# Mutating a minibinder against a putative hemerythrin from Acidicapsa

Target, the putative hemerythrin (possibly one domain of it): MWNHACSVGIEAMDDQHGVLMDTLNELLTALARGAGQTAVRQLMERLIGLTRLHFQSEERLMERYAFPGLAAHAEEHQRLLNKLARWHGQALQGAGSELRGVVEGLREWFQTHTEGADQEYGPWLREHGVR

Starting binder: MSRRMKRAIAKAYLSLMRLRAREGGRPYDPDAAVASFREFLPKVTSDLGDRRESVELFEELMAQ

Predicted starting complex, target first:
Amino acid sequence: MWNHACSVGIEAMDDQHGVLMDTLNELLTALARGAGQTAVRQLMERLIGLTRLHFQSEERLMERYAFPGLAAHAEEHQRLLNKLARWHGQALQGAGSELRGVVEGLREWFQTHTEGADQEYGPWLREHGVR
Amino acid sequence: MSRRMKRAIAKAYLSLMRLRAREGGRPYDPDAAVASFREFLPKVTSDLGDRRESVELFEELMAQ
């Protein structure tokens, strides 16, 4: 379960971070229980779609309020999106035993990103009246 | 998908569309927004019931 310690101080972003973490945890639970390939693929595709939506939302919000760190932040996002595209292609080829490790690494990435880079935009946005 | 997750996704998508409309200097078009959200939903769910409820939630949020 995602904890309030990961808040960036922007309600919409905190809500979206929670949705992503819930999806990651659901995927890990499905893998631990040996869920079928169809269920796992559906959760993977959900995670990828939600990640893309979330990154677009963050970047547009940062752009709207001229956050100076936008370019570096978007570069981190693009690197993850590239990894997700490779992961999706590999999963279609049946690399099941390494899949749990990949999902655990993704969860760690999101935690680290939220606790680090995402914390930089929160004070900026709040100073500009975003809640 | 839970109702809470569907609402959060709808809220996120609506917020993104409103930001894009402001950047383009164009009036927000509710019918186009719903159509766009419908096209997005297959990327996050294959369940037709989820899609219907998500659209209903999206429309409720637009009305607020």
């Amino acid at each position: 379960m995602w904890n309030h310690a990961c808040s960036v101080g922007i309600e919409a972003m905190d809500d979206q971070h929670g949705v992503l973490m819930d999806t990651l945890n659901e995927l890990l639970t499905a893998l631990a229980r040996g869920a079928g390939q169809t269920a796992v693929r559906q959760l993977m595709e959900r995670l990828i779609g939600l990640t893309r939506l979330h990154f677009q939302s963050e970047e547009r919000l940062m752009e709207r309020y001229a956050f100076p760190g936008l370019a570096a932040h978007a570069e981190e996002h693009q690197r993850l999106l590239n990894k997700l595209a490779r992961w999706h292609g590999q999963a279609l080829q049946g690399a099941g035993s390494e899949l749990r490790g990949v999902v655990e690494g993704l969860r760690e990435w999101f935690q680290t990103h939220t606790e680090g880079a995402d914390q930089e935009y929160g004070p900026w946005l709040r100073e500009h009246g975003v809640r | 998908m839970s109702r809470r997750m569907k609402r959060a996704i709808a809220k996120a998508y609506l917020s993104l569309m409103r930001l894009r409309a402001r950047e383009g200097g164009r009036p927000y078009d509710p019918d186009a927004a719903v159509a766009s959200f419908r096209e997005f939903l297959p990327k996050v769910t294959s369940d037709l019931g989820d899609r219907r409820e998500s659209v209903e939630l999206f429309e409720e949020l637009m009305a607020q």

Nobody measured binding here; all structures and outcomes came from computational prediction.

## 1. Binder Ser15 and Asp47

Relative to the starting binder, arginine in place of Ser15 plus asparagine in place of Asp47 strengthened the predicted association. Ser15, on the first helix, had lacked a consistent partner, whereas arginine reached the target's Ala12. Loop position 47 made no lasting contact either way. The pair could not be separated here, and both entered the working design.

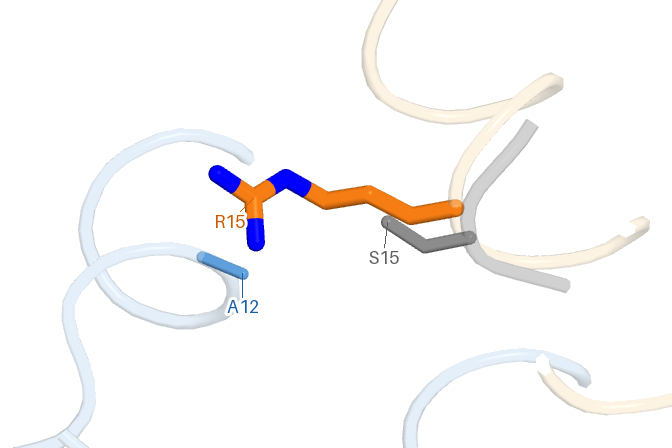
Arginine in place of Ser15 near target Ala12, with the old side chain gray, the new one orange and target residues blue. These views use one predicted model apiece and draw its polar contacts as dashes; the discussion ignores those that don't recur across predictions.

## 2. Binder Ile9 and Ala12

With leucine in place of Ile9 and serine in place of Ala12, predicted affinity fell sharply. Position 9 still met the target's Leu50, but position 12 moved from target Gln16 to target Ala12. Further along the first helix, binder Leu16 and Glu23 lost hold of target Arg60. Either mutation might have unsettled the helix.

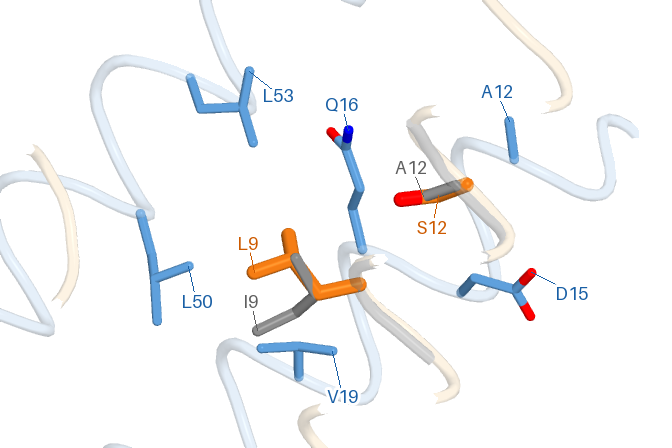
Leucine in place of Ile9 and serine in place of Ala12, with the old binder overlaid on the new pose, near target Gln16, Leu50 and Leu53.

## 3. Binder Ala12

Introducing proline in place of Ala12 greatly decreased predicted affinity. Alanine had rested against the target's Gln16, and the variant could not be placed reliably. Proline lacks a backbone NH for helical hydrogen bonding, so it probably distorted the first helix.

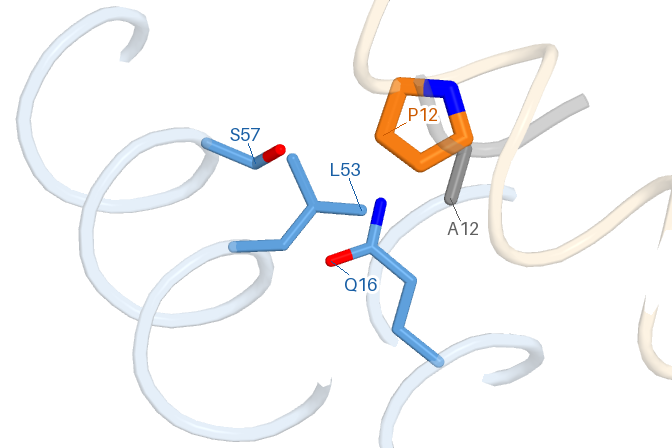
Proline in place of Ala12, near target Gln16, Leu53 and Ser57.

## 4. Binder Leu19

With isoleucine in place of Leu19, the variant likely ranked below the working design as a binder. Leucine had reached from the first helix to the target's Leu61, while isoleucine only grazed that residue and Arg60. Branching closer to the backbone apparently spoiled the fit despite equal size.

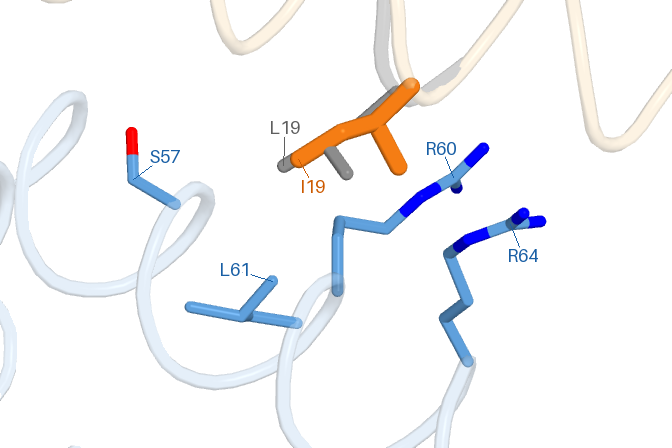
Isoleucine in place of Leu19, near target Arg60, Leu61 and Arg64.

## 5. Binder Phe40

Leucine in place of Phe40 strongly destabilized the modelled complex. The ring, on the second helix, had covered the target's Leu53, and without it no dependable binding position emerged. Leucine presumably offered too little reach and surface for this hydrophobic patch.

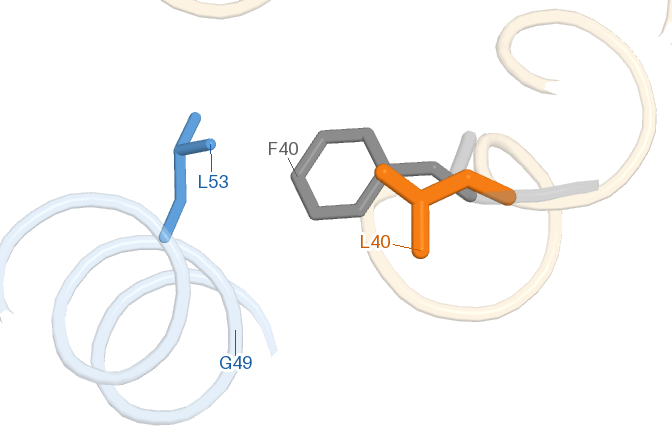
Leucine in place of Phe40, overlaid on the earlier design's pose, near target Gly49 and Leu53.

## 6. Binder Arg15

Relative to the working design, serine in place of Arg15 weakened the predicted association, and contact with the target's Ala12 vanished. Because Asn47 remained, this reversal showed that position 15 mattered in the first variant. Small, polar serine, a poor helix former, probably suited both the helix and its neighbor less well.

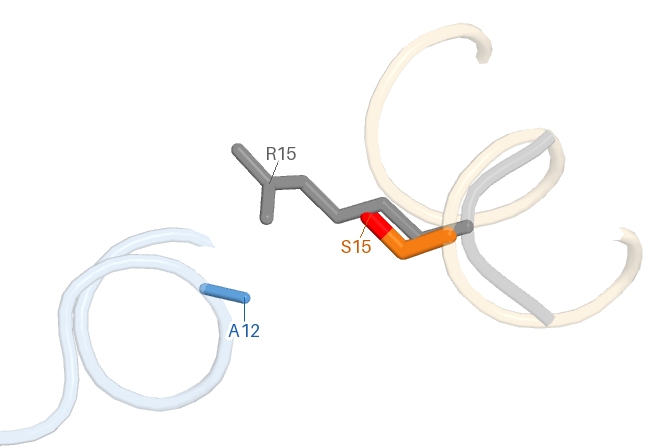
Serine in place of Arg15, near target Ala12.

## 7. Binder Ile9 and Glu23

For the variant with leucine in place of both Ile9 and Glu23, predicted affinity dropped steeply, and its placement became uncertain. Ile9 had touched the target's Leu50. Glu23 had formed a salt bridge with target Arg60, despite lying near the like-charged target Glu63. Losing that bridge may have hurt, but so may reshaping position 9.

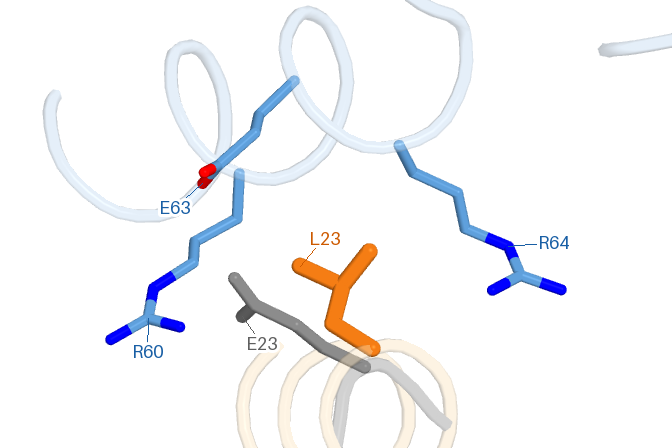
Leucine in place of Glu23, overlaid on the earlier design's pose, near target Arg60, Glu63 and Arg64.

## 8. Binder Ala12

Introducing leucine in place of Ala12 greatly reduced predicted affinity. Leucine kept the target's Gln16 and added its Leu53, but binder Leu16 lost target Arg60 and binder Val44 lost target Gly49. The extra bulk probably propped the surfaces apart, gaining a local contact at the expense of the wider fit.

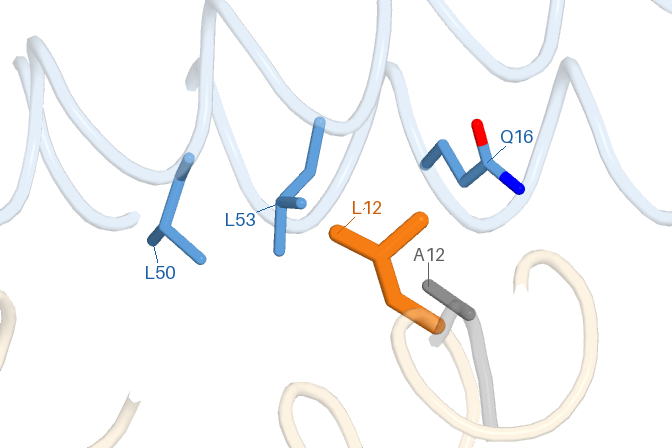
Leucine in place of Ala12, near target Gln16, Leu50 and Leu53.

## 9. Binder Leu19

With histidine in place of Leu19, the variant likely ranked far below the working design. The polar ring lay against the target's Arg60 and Arg64 instead of Leu61, and binder Tyr13 lost target Leu53. As with isoleucine, poorer hydrophobic contact with Leu61 seemed the likely cost.

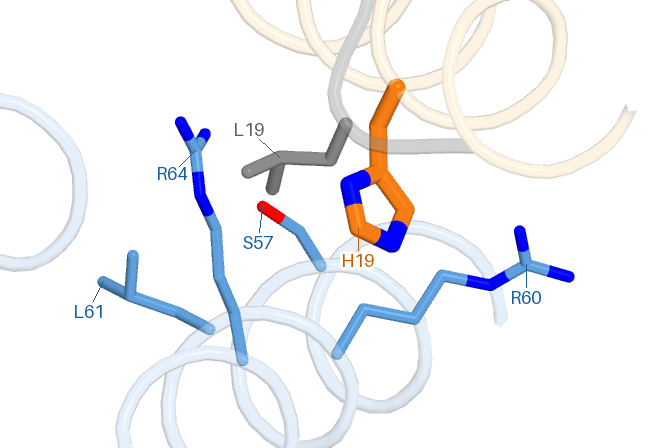
Histidine in place of Leu19, near target Arg60, Leu61 and Arg64.

## 10. Binder Ala12 and Leu16

Histidine in place of Ala12, together with serine in place of Leu16, severely destabilized the modelled complex, leaving no trustworthy arrangement. Histidine added bulk beside the target's Gln16. One helical turn away, serine removed a side chain that had spanned target Leu53, Gln56 and Arg60. Crowding, lost packing or both could have been responsible.

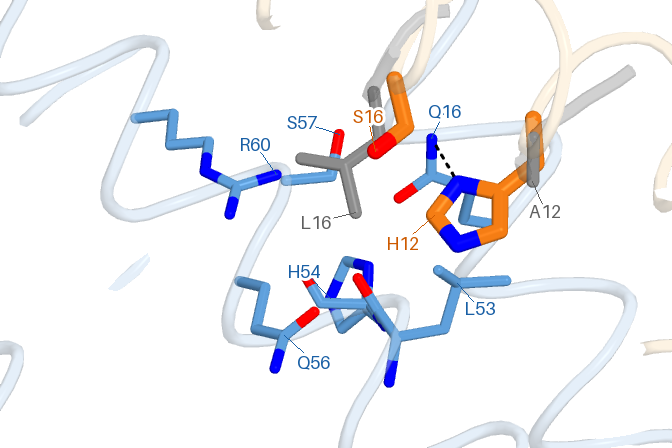
Histidine in place of Ala12 and serine in place of Leu16, near target Gln16, Leu53, Gln56 and Arg60.

## 11. Binder Met1 and Leu16

Relative to the working design, glutamate in place of Met1 plus isoleucine in place of Leu16 greatly weakened the predicted association. The terminal methionine had leaned on the target's Arg46. Glutamate might have paired with that charge, but the model found no convincing docking. Isoleucine may also have fitted target Leu53 poorly, though neither mutation was tested alone.

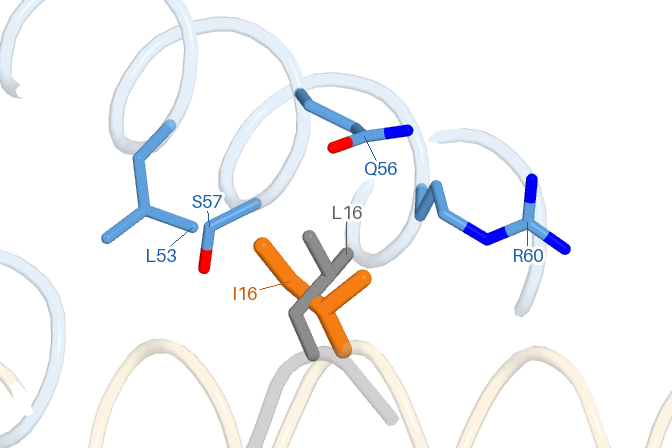
Isoleucine in place of Leu16, near target Leu53, Gln56 and Arg60.

## 12. Binder Val44

With isoleucine in place of Val44, predicted affinity rose. This second-helix position kept its contacts with the target's Arg46, Gly49 and Leu50, including a backbone hydrogen bond to Arg46, while binder Ile9 gained target Val19. One extra carbon with the same branching plausibly filled the space better. Ile44 joined the working design.

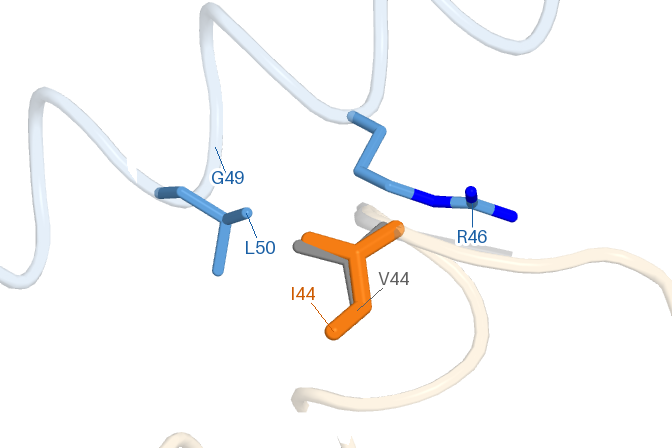
Isoleucine in place of Val44, near target Arg46, Gly49 and Leu50.

## 13. Binder Met5 and Ile44

Introducing leucine in place of both Met5 and Ile44 sharply decreased predicted affinity. Position 5, early in the first helix, switched from the target's Asp22 to its Val19. Leu44 kept the same neighbors but lost the backbone hydrogen bond to target Arg46. The branching shared by valine and isoleucine may have mattered, although position 5 confounded the comparison.

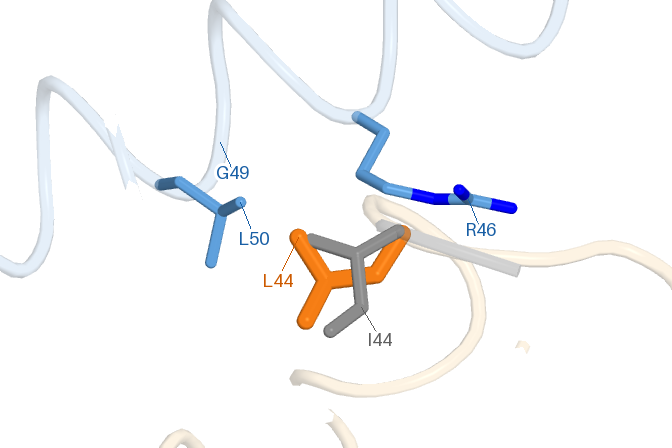
Leucine in place of Ile44, near target Arg46, Gly49 and Leu50.

## 14. Binder Ala8

With lysine in place of Ala8, the variant likely ranked above the working design as a binder. Alanine, on the first helix, had only brushed the target's Val19. Lysine lay against it and formed a salt bridge with target Asp22, so both its hydrocarbon stem and its charged tip seemed useful.

The binder also shifted. Its Arg15 gained target Glu11 and Asp15, and its Ala12 traded target Gln16 for Asp15, while its Ile9 left target Val19 and its Leu16 left target Gln56. Lys8 was carried forward.

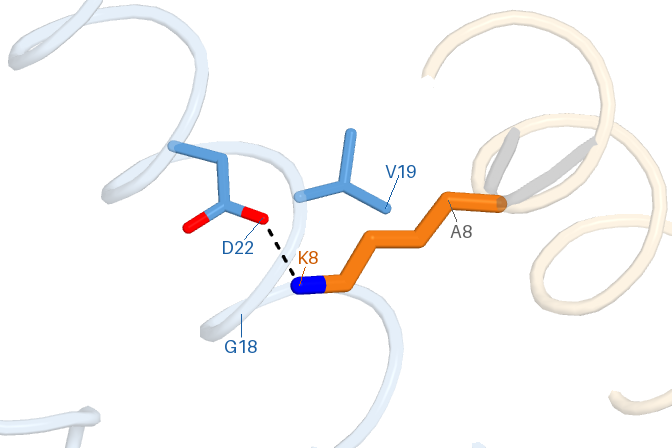
Lysine in place of Ala8, with the old binder overlaid on the new pose, near target Gly18, Val19 and Asp22.

## 15. Binder Arg22

Alanine in place of Arg22 left the modelled complex about as stable as before. This arginine, late in the first helix, had only skimmed the target's terminal Arg131, and alanine had no regular partner. Little seemed at stake there, and the working design kept Arg22.

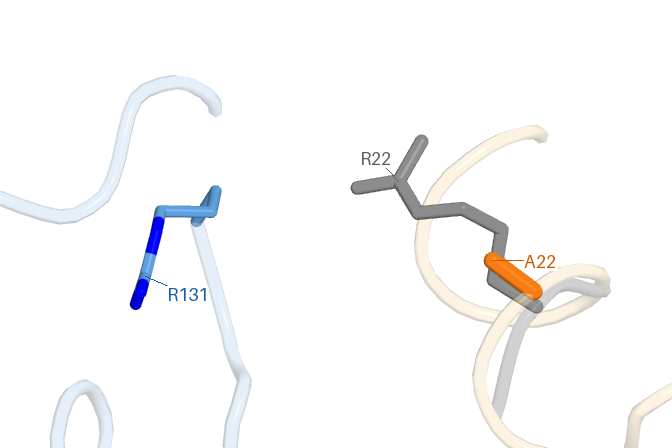
Alanine in place of Arg22, near target Arg131.

## 16. Binder Arg15

Relative to the working design, alanine in place of Arg15 did not appreciably alter the predicted association. Salt bridges to the target's Glu11 and Asp15 disappeared, but alanine still touched target Glu11 and Ala12, and binder Lys11 picked up the bridge to Asp15. That compensation, and alanine's greater helix preference, may explain why it was tolerated when serine, in an earlier background, was not. Arg15 stayed.

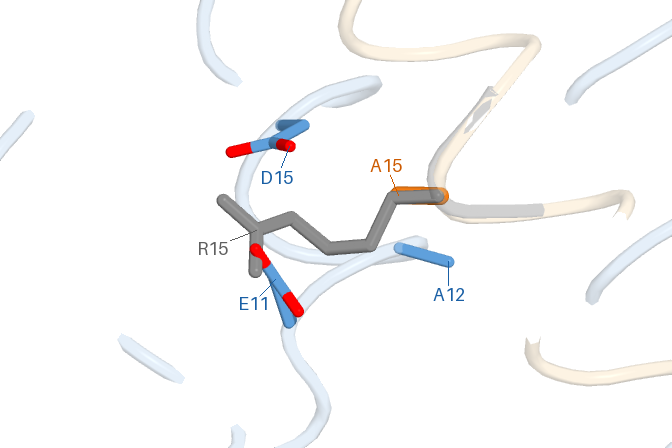
Alanine in place of Arg15, near target Glu11, Ala12 and Asp15.

## What the predictions favored

The best design carried Lys8, Arg15, Ile44 and Asn47, and was predicted to bind far better than the starting binder, with a confidently modelled interface.

Final binder: MSRRMKRKIAKAYLRLMRLRAREGGRPYDPDAAVASFREFLPKITSNLGDRRESVELFEELMAQ

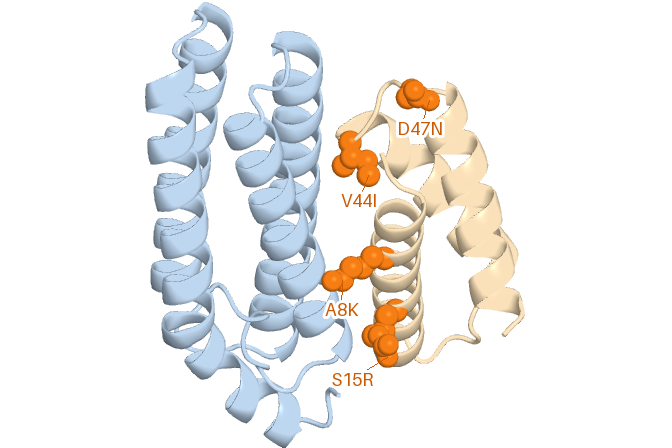
The final complex, with the target pale blue, the binder pale orange and side chains differing from the start as orange spheres.

The predictions favored closely fitted hydrophobic side chains over the target's Leu50, Leu53 and Leu61. On the binder, that meant an aromatic ring at 40, isoleucine at 44 and leucine at 19. Ile9, Tyr13 and Leu16 also lined this surface, but none was mutated alone.

Along the target's acidic first helix, the models preferred lysine at binder position 8, facing Asp22, and alanine at 12. Position 15 accepted arginine or alanine, so its charge appeared dispensable.

The mutations to avoid were proline or bulk at binder position 12, serine at 15, isoleucine or histidine at 19, and leucine at 40. Even swaps between similar hydrophobic residues could lower predicted affinity, suggesting that this target demanded shape as much as hydrophobicity.